Engineer: The target is an ArsR family transcriptional regulator from Actinomycetota: MMDRDPLSPETEALWRKLWELWQDNDEDDVILDSSRIEEIEDEIPELEGKVRTALAYLQRARYIQYRTGVGEEGLEPIVYDVYEPR

The starting antibody Fv, numbered sequentially along each chain, is: VH: EVQLQQSGADLVKPGASVKLSCTASGFTFTDHSYHWVKQRPEQGLEWIGRINAKNGNIKYDPKFQGKATITTDTSSNTAYLQLSSLTSEDTAVYYCASKNREYRGALLYWGQGTSVTVSS VL: DIQMTQSPASLSASVGETVTITCRASGNIYDRLAWYQQKQGKSPQLLVYSASSLADGVPSRFSGSGSGTQYSLKINSLQPEDFGSYYCQHYLNAPLTFGGGTKLEIK

This is the structural model for those sequences.
């Protein structure tokens, strides 16, 4: 596996949470609607208001892949691949 | 060629348990999840649950919590559905099914079904 | 949990007619919807995935459409082999519930 940049503690917690959600959904796309983002912010308070920025960083650093879809409440991230945490 | 081969029909008494099997071939067993679907006579399809054979993650429809137990045996490439405390409501055909990534989460592969009849 | 409301429950039509079957989800399912055909005594067979994509080998007279919470399966120019039962299913997240089904009978 290629080396990856180290993550801040809150960004690593997001990565591990996304892995859990993706595995829980049978390795199928995870929709990050507003309810899900609120749940993540409740579990990782350091990311309140910052989940979308952290997602962009995780993708640039090659920990995840996501696209943006249109949901009822506007644009929603859709995570479709997650690199397995060690 | 992918195949899901299910165990044969069962005639069982109320209050007993039954364990149905679904043996997979044509792909790597642990790369897939195995879904169970119930169809009572002249009724529609009901999703029971699934197990991911790689990580062991199990999901059930709440209606089947306590009734159904889904397991796998990797050494025999087999998924199982156990039904407990059988009643007439459990008389049905039970299908196993699995997805193919080309079709996203849709169920492409289906077993032939196993008929379970619960009779007094 | 997402509930699927499928209609009609039964439908009588003649060969050559066009029919439409609908499914409504209780919440947005993001096009994660499949349609299955089940002929009497047989296992279900996948027709449509991702709301509008045909599985391999499915005749082009079948088409799926919809988005959000409203989805449809259209069968143009019915053939004798199209009679049977049809089910929608969402696969957004567990439980992966089915619609109640539509029995399509020859008139």
């Amino acid at each position: 596996m290629m080396d990856r940049d180290p993550l801040s503690p809150e960004t690593e917690a997001l990565w591990r949470k996304l892995w859990e959600l993706w595995q829980d959904n049978d390795e199928d796309d995870v929709i990050l609607d507003s309810s899900r983002i609120e749940e993540i912010e409740d579990e990782i308070p350091e990311l309140e208001g910052k989940v979308r920025t952290a997602l962009a960083y995780l993708q640039r650093a090659r920990y995840i892949q996501y696209r943006t879809g249109v949901g009822e409440e506007g644009l929603e991230p859709i995570v479709y691949d997650v690199y397995e945490p060690r | 060629e992918v195949q899901l081969q299910q165990s044969g029909a069962d005639l069982v008494k109320p209050g007993a348990s039954v364990k149905l099997s679904c043996t997979a071939s044509g792909f790597t067993f642990t790369d897939h999840s195995y879904h169970w679907v119930k169809q009572r006579p002249e009724q529609g399809l009901e999703w029971i649950g699934r197990i991911n054979a790689k990580n062991g993650n199990i999901k059930y429809d709440p209606k089947f919590q306590g009734k159904a137990t889904i397991t796998t045996d990797t050494s025999s490439n087999t998924a199982y559905l156990q039904l407990s405390s059988l009643t007439s409501e459990d008389t049905a055909v039970y299908y196993c099914a699995s997805k193919n990534r080309e079709y996203r989460g849709a169920l492409l592969y289906w077993g032939q079904g196993t008929s379970v009849t619960v009779s007094s | 949990d997402i509930q699927m409301t499928q209609s009609p429950a039964s439908l009588s039509a003649s060969v050559g007619e066009t029919v439409t079957i609908t499914c409504r989800a209780s919440g947005n399912i993001y096009d994660r919807l499949a349609w299955y055909q089940q002929k009497q005594g047989k296992s279900p067979q996948l027709l449509v995935y991702s709301a509008s994509s045909l599985a391999d080998g499915v005749p082009s007279r079948f088409s799926g459409s919809g988005s959000g919470t409203q989805y449809s399966l259209k069968i143009n120019s019915l053939q004798p082999e199209d009679f049977g039962s049809y089910y929608c299913q969402h696969y957004l997240n567990a439980p992966l519930t089915f619609g109640g089904g539509t029995k399509l009978e020859i008139k």

Analyst: All structures and binding effects here are predicted from modelled interfaces, not measured.

Engineer: The first round makes heavy Ser33 to Leu and light Tyr91 to Phe. The serine hydrogen-bonds to target Asp26, and the tyrosine grazes target Asp28. Is this predicted to strengthen or weaken binding?

Analyst: To weaken it greatly. No reliable pose emerges. Leucine cannot hydrogen-bond to the carboxylate, which may matter, but either substitution could be responsible.

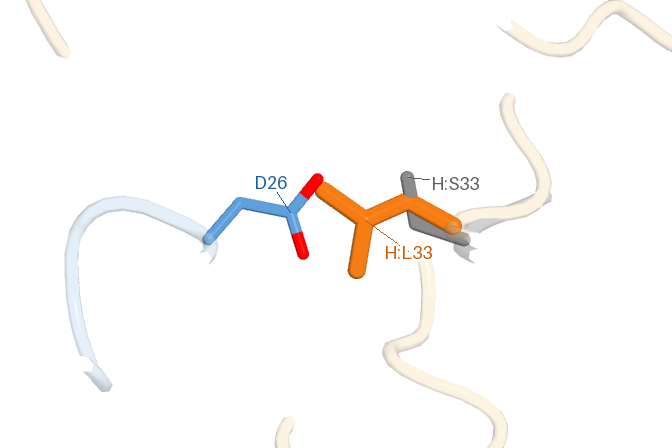
Heavy Ser33 to Leu beside target Asp26, with the old side chain gray, the new one orange and target residues blue. These views use one predicted model apiece and draw its polar contacts as dashes; the text follows the consensus of the predictions, so the two can differ.

Engineer: Could heavy Asn55 to Ser with heavy Lys99 to Arg boost binding? The asparagine brushes target Gln23, while the lysine salt-bridges target Asp26 and hydrogen-bonds to its backbone.

Analyst: No, predicted binding falls sharply. The serine bonds to target Asp24's backbone and the arginine pairs with target Asp26 and Glu27, but the pose shifts. Although heavy Arg50 gains target Asp28, it and heavy Lys59 lose bonds to target Asp24, and light Tyr30 loses its bond to target Glu76. Those losses probably outweigh the gains.

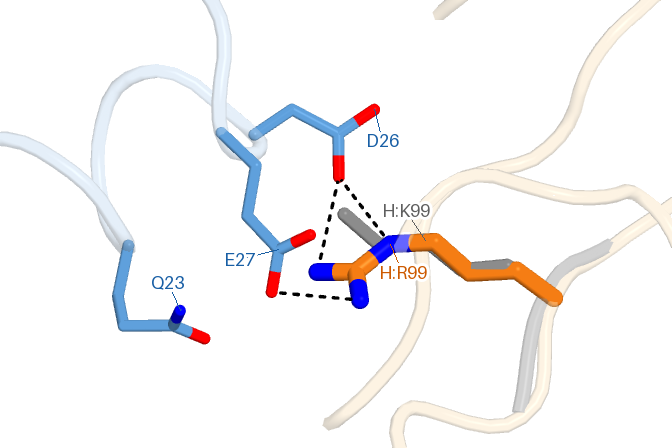
Heavy Lys99 to Arg, with target Gln23, Asp26 and Glu27.

Engineer: How do heavy Lys99 to Gly and light Tyr30 to Trp alter recognition? The lysine holds target Asp26; the tyrosine rests against target Ile31 and Glu76, hydrogen-bonding to the latter.

Analyst: Predicted recognition worsens greatly, with no dependable pose. Removing both the charge and the hydroxyl plausibly loosens two separate anchors.

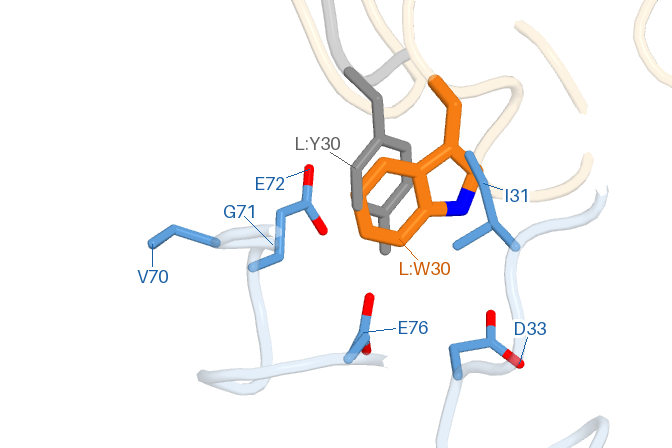
Light Tyr30 to Trp among target Ile31, Gly71 and Glu76.

Engineer: Heavy Asn57 hydrogen-bonds to target Asp24, and heavy Gly105 skims target Asp28. State whether Asn57 to Gly with Gly105 to Asp is favourable.

Analyst: Strongly unfavourable in the prediction, and the placement is uncertain. Glycine lacks the bonding side chain, and the added aspartate may repel this acidic target loop.

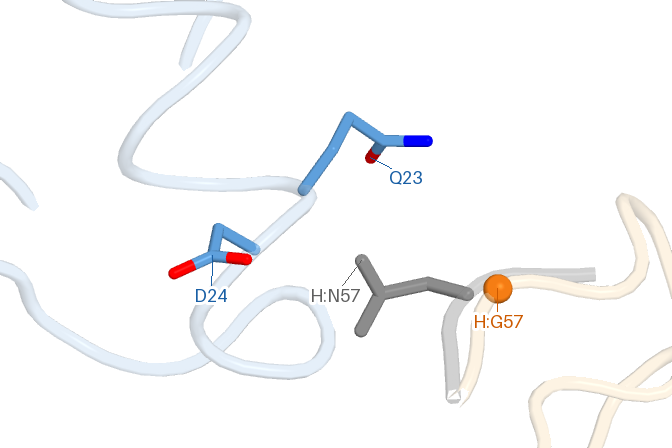
Heavy Asn57 to Gly near target Gln23 and Asp24.

Engineer: Next are heavy Arg50 to Lys and light Leu92 to Val. The arginine lies against target Asp26, salt-bridges it and bonds to target Asp24's backbone. The leucine's backbone bonds to target Asn25. Has binding improved over the parent, our best design so far?

Analyst: No, predicted binding declines steeply, without a convincing pose. Lysine keeps the charge and valine the backbone groups, so the contacts offer no clear explanation.

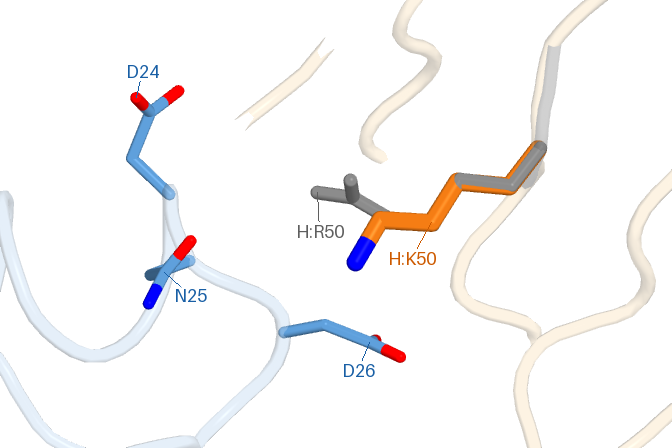
Heavy Arg50 to Lys, with target Asp24, Asn25 and Asp26.

Engineer: Give a verdict on heavy Ser33 to Tyr with light Arg32 to Tyr. The serine bonds to target Asp26; the arginine salt-bridges target Asp28 and Asp29 but sits near target Arg67. Tighter, looser or the same?

Analyst: Much looser, as modelled, with no settled pose. Tyrosine may be unable to reproduce the small serine's hydrogen bond, though that substitution is not isolated.

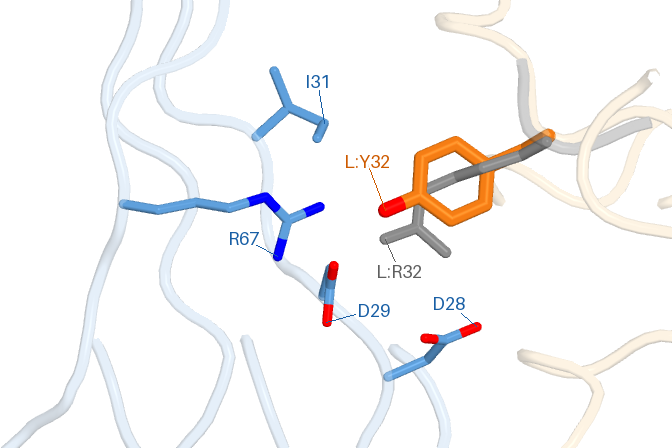
Light Arg32 to Tyr, with target Asp28, Asp29, Ile31 and Arg67.

Engineer: Heavy Arg50 to Tyr and light Arg32 to Glu replace the arginines paired with target Asp26 and with target Asp28 and Asp29. Is that predicted to strengthen or weaken binding?

Analyst: Neither; predicted binding is about level, and the parent stays. The tyrosine leans on target Asp26. The glutamate pairs with target Arg67 but sits against negative target Asp29. Heavy Lys99 gains a bridge to target Asp28, and heavy Asn57 a bond to target Gln23's backbone, perhaps offsetting the losses.

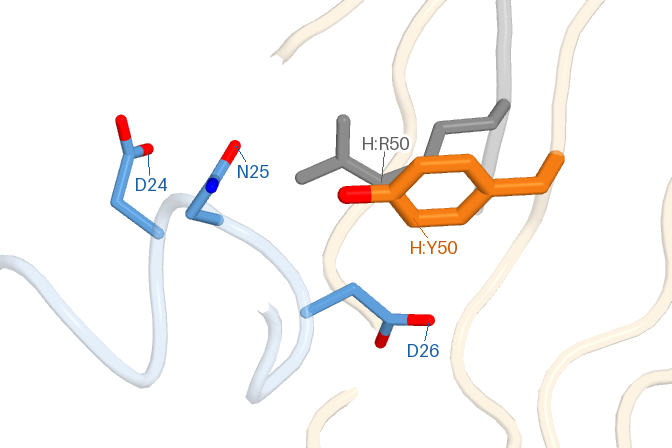
Heavy Arg50 to Tyr beside target Asp24, Asn25 and Asp26.

Engineer: Could light Asn28 to Asp with light Leu92 to Arg boost binding? The asparagine just reaches target Gly71 and Glu72; the leucine's backbone bonds to target Asn25.

Analyst: No, binding is expected to drop. The backbone bond survives, but the aspartate lies near target Glu72 and the arginine near target Arg36. The pose shifts, breaking light Arg32's salt bridges and light Tyr30's hydrogen bond. Like-charge repulsion is a plausible cause.

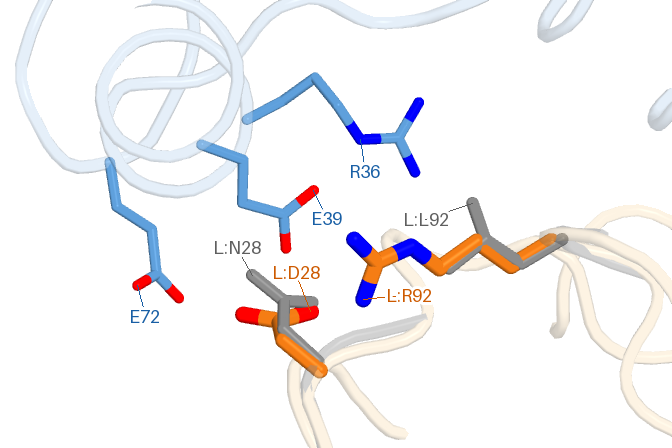
Light Leu92 to Arg and Asn28 to Asp, with target Arg36, Glu39 and Glu72.

Engineer: How do heavy Asn57 to Asp and light Leu92 to Asp alter recognition? The old residues bond to target Asp24 and Asn25, respectively.

Analyst: Modelled recognition is far poorer, and no trustworthy pose appears. Extra carboxylates probably suit this acidic stretch badly.

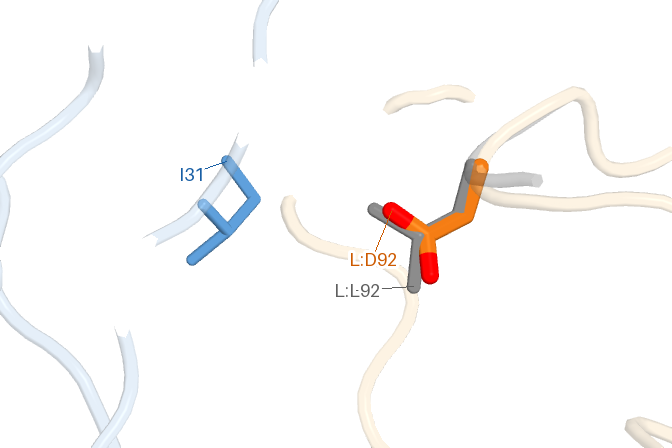
Light Leu92 to Asp beside target Ile31.

Engineer: Heavy Ser33 and Lys99 both bond to target Asp26. State whether Ser33 to Gly with Lys99 to Arg is favourable.

Analyst: Very unfavourable, by prediction, with the pose unresolved. Glycine has no hydroxyl and arginine presents its charge differently, so the hold on that aspartate may suffer.

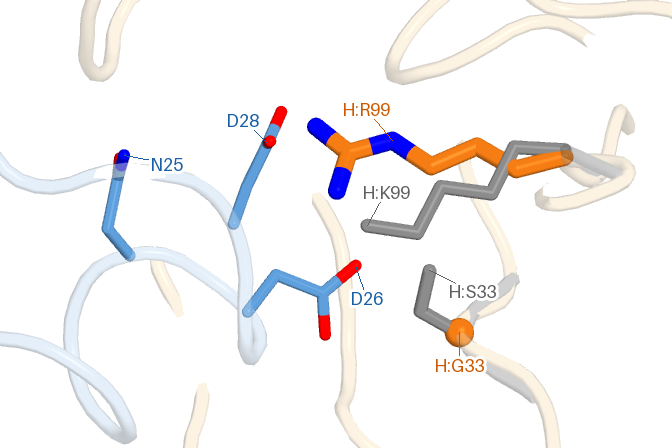
Heavy Lys99 to Arg and Ser33 to Gly, with target Asn25, Asp26 and Asp28.

Engineer: Do light Tyr30 to Met and light Leu92 to Gln improve on the parent? The tyrosine contacts target Ile31 and Glu76, and the leucine target Asn25.

Analyst: No, computed binding declines greatly, leaving no clear pose. Methionine lacks the ring and hydroxyl, which may be the cost, although glutamine could contribute.

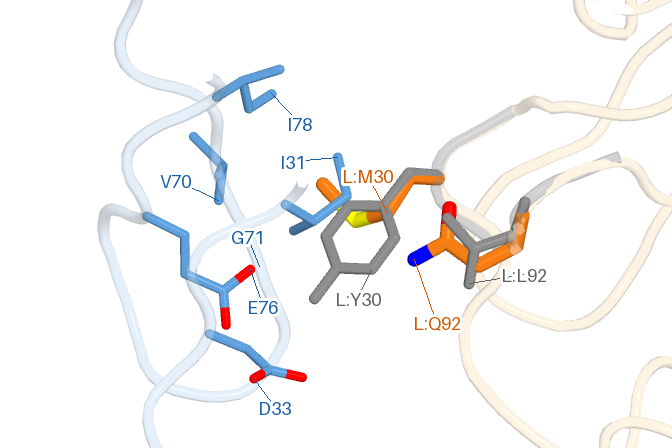
Light Tyr30 to Met and Leu92 to Gln near target Ile31, Glu76 and Ile78.

Engineer: Give a verdict on light Arg32 to Pro with light Tyr91 to Asn. The arginine bridges target Asp28 and Asp29 near target Arg67; the tyrosine grazes target Asp28.

Analyst: Predicted tighter, so this becomes the parent. Proline makes no lasting contact, and asparagine only brushes target Asp28. Heavy Lys99 now bridges that aspartate, and heavy Arg101 settles against target Trp22. Less repulsion from target Arg67 may help, but removing the arginine has not sufficed before, and neither substitution earns sole credit.

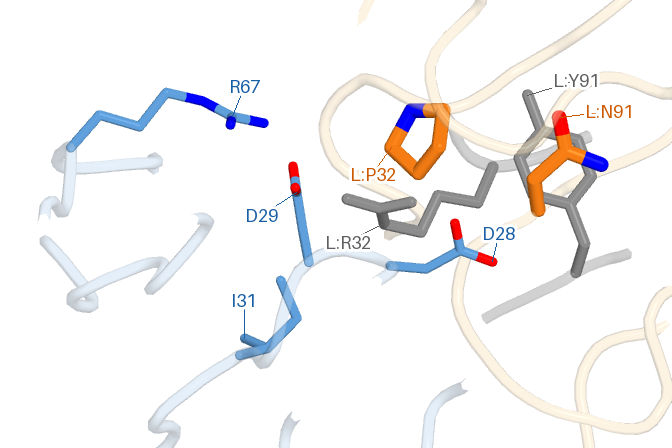
Light Arg32 to Pro and Tyr91 to Asn, with target Asp28, Asp29 and Arg67.

Engineer: In this parent, heavy Arg104 bridges target Asp29 near target Arg67, and light Tyr30 contacts target Ile31, Gly71, Glu76 and Ile78. Are Arg104 to Pro and Tyr30 to Thr predicted to strengthen or weaken binding?

Analyst: To weaken it severely, with no reliable pose. Proline cannot form the bridge, and threonine is probably too short to cover the patch.

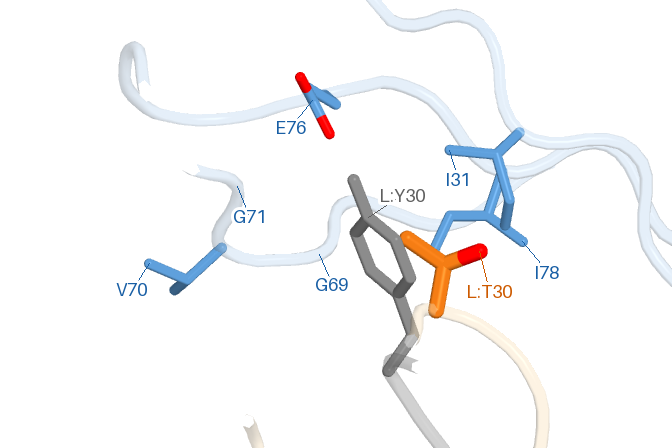
Light Tyr30 to Thr among target Ile31, Gly71, Glu76 and Ile78.

Engineer: Could heavy Arg50 to Thr with light Tyr30 to Asp boost binding? The arginine holds target Asp24 and Asp26, and the tyrosine covers that same patch.

Analyst: No, a large loss is predicted, and the placement is doubtful. Besides sacrificing the ring, the pair makes the binder more negative, which likely disfavours this surface.

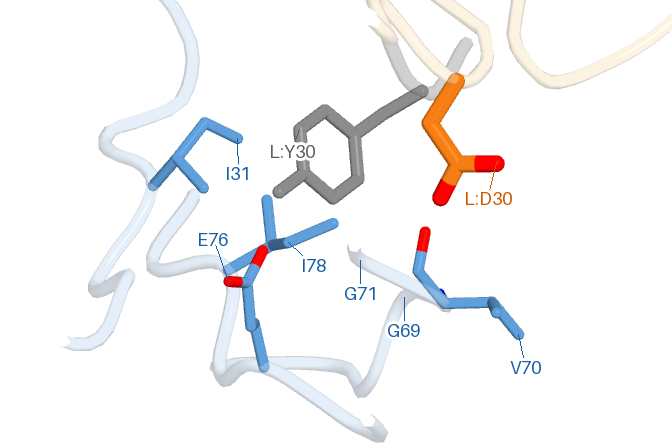
Light Tyr30 to Asp among target Ile31, Gly71, Glu76 and Ile78.

Engineer: How do heavy Asn57 to Tyr and light Leu92 to Pro alter recognition? The asparagine bonds to target Asp24; the leucine bonds to target Asn25 and now rests on target Ile31.

Analyst: Predicted recognition worsens. Tyrosine lies against target Gln23 and Asp24, while proline only skims the target. Gains elsewhere, including light Tyr30 bonding to target Val70's backbone, apparently cannot repay the lost hydrogen bonds and leucine packing.

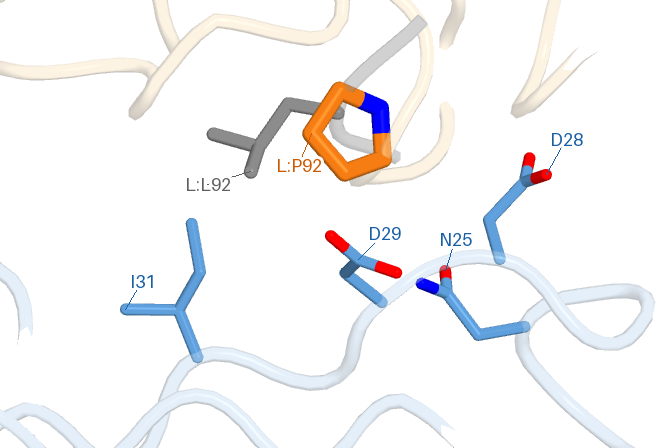
Light Leu92 to Pro, with target Asn25, Asp28, Asp29 and Ile31.

Engineer: State whether heavy Arg104 to His with light Ala94 to Asn is favourable. The arginine bridges target Asp29, and the alanine hardly reaches target Asn25.

Analyst: Highly unfavourable, as computed, without a credible pose. Mostly neutral histidine probably forfeits the bridge, though the asparagine's share is unknown.

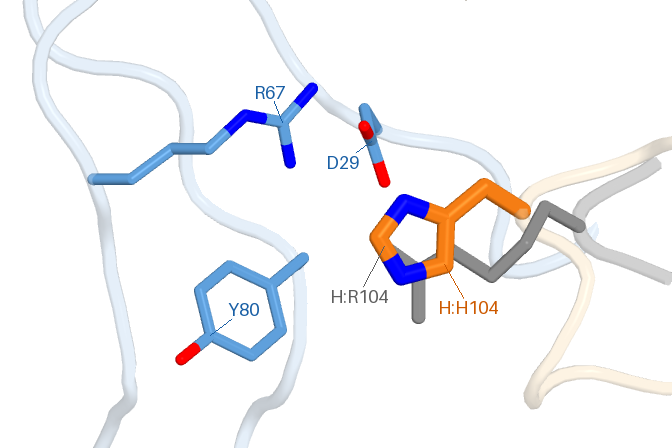
Heavy Arg104 to His, with target Asp29, Arg67 and Tyr80.

Engineer: Do heavy Asn52 to Thr and light Pro32 to Gln improve on the parent? The asparagine hydrogen-bonds to target Asp26; the proline has no consistent partner.

Analyst: Yes, predicted binding improves, and both are kept. Threonine preserves the bond, glutamine lightly touches target Asp29 and Arg67, and heavy Asn55 loses a bond to target Gln23. These contacts do not explain the gain.

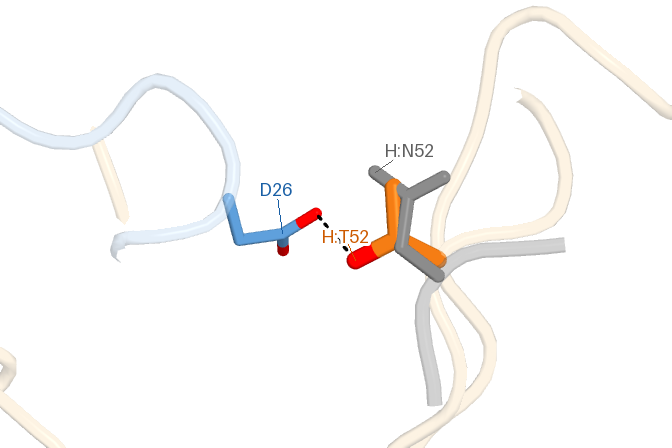
Heavy Asn52 to Thr beside target Asp26.

Engineer: Which design is best overall?

Analyst: The one carrying heavy Asn52 to Thr, light Arg32 to Gln and light Tyr91 to Asn. Its interface is confidently modelled, and its predicted binding is far better than the start's: VH: EVQLQQSGADLVKPGASVKLSCTASGFTFTDHSYHWVKQRPEQGLEWIGRITAKNGNIKYDPKFQGKATITTDTSSNTAYLQLSSLTSEDTAVYYCASKNREYRGALLYWGQGTSVTVSS VL: DIQMTQSPASLSASVGETVTITCRASGNIYDQLAWYQQKQGKSPQLLVYSASSLADGVPSRFSGSGSGTQYSLKINSLQPEDFGSYYCQHNLNAPLTFGGGTKLEIK

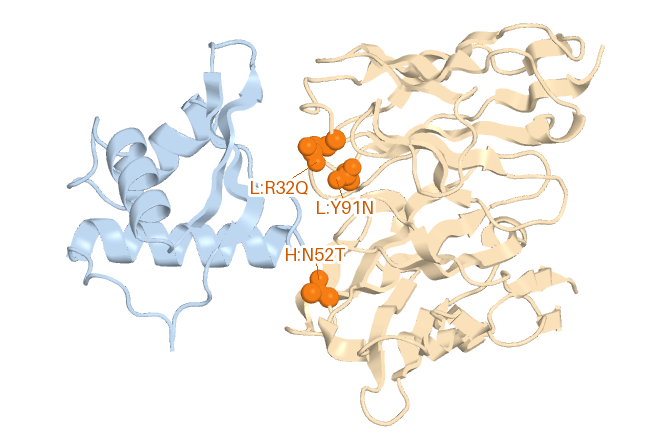
The final complex, with the target pale blue, the binder pale orange and side chains that differ from the start as orange spheres.

Engineer: What does this target want from a binder?

Analyst: The predictions favour positive charges and hydrogen-bond donors around its acidic stretch. Heavy Ser33, Arg50, Thr52 and Lys99 surround target Asp26, with the lysine also reaching target Asp28. Heavy Asn57 and Lys59 hold target Asp24, and heavy Arg104 pairs with target Asp29. Heavy Lys54 bridges target Glu27 and Glu84, while heavy Arg101 meets target Trp22 and Asp81.

On the light chain, they favour Tyr30 for its packing and its bond to target Glu76, Leu92 against target Asn25 and Ile31, and neutral Gln32 alongside Asn91, near where target charges are mixed. They discourage adding carboxylates beside target acids or replacing heavy Ser33, Lys99 or Arg104, or light Tyr30 or Leu92. Because every substitution comes paired with another, these single-position preferences remain inferences.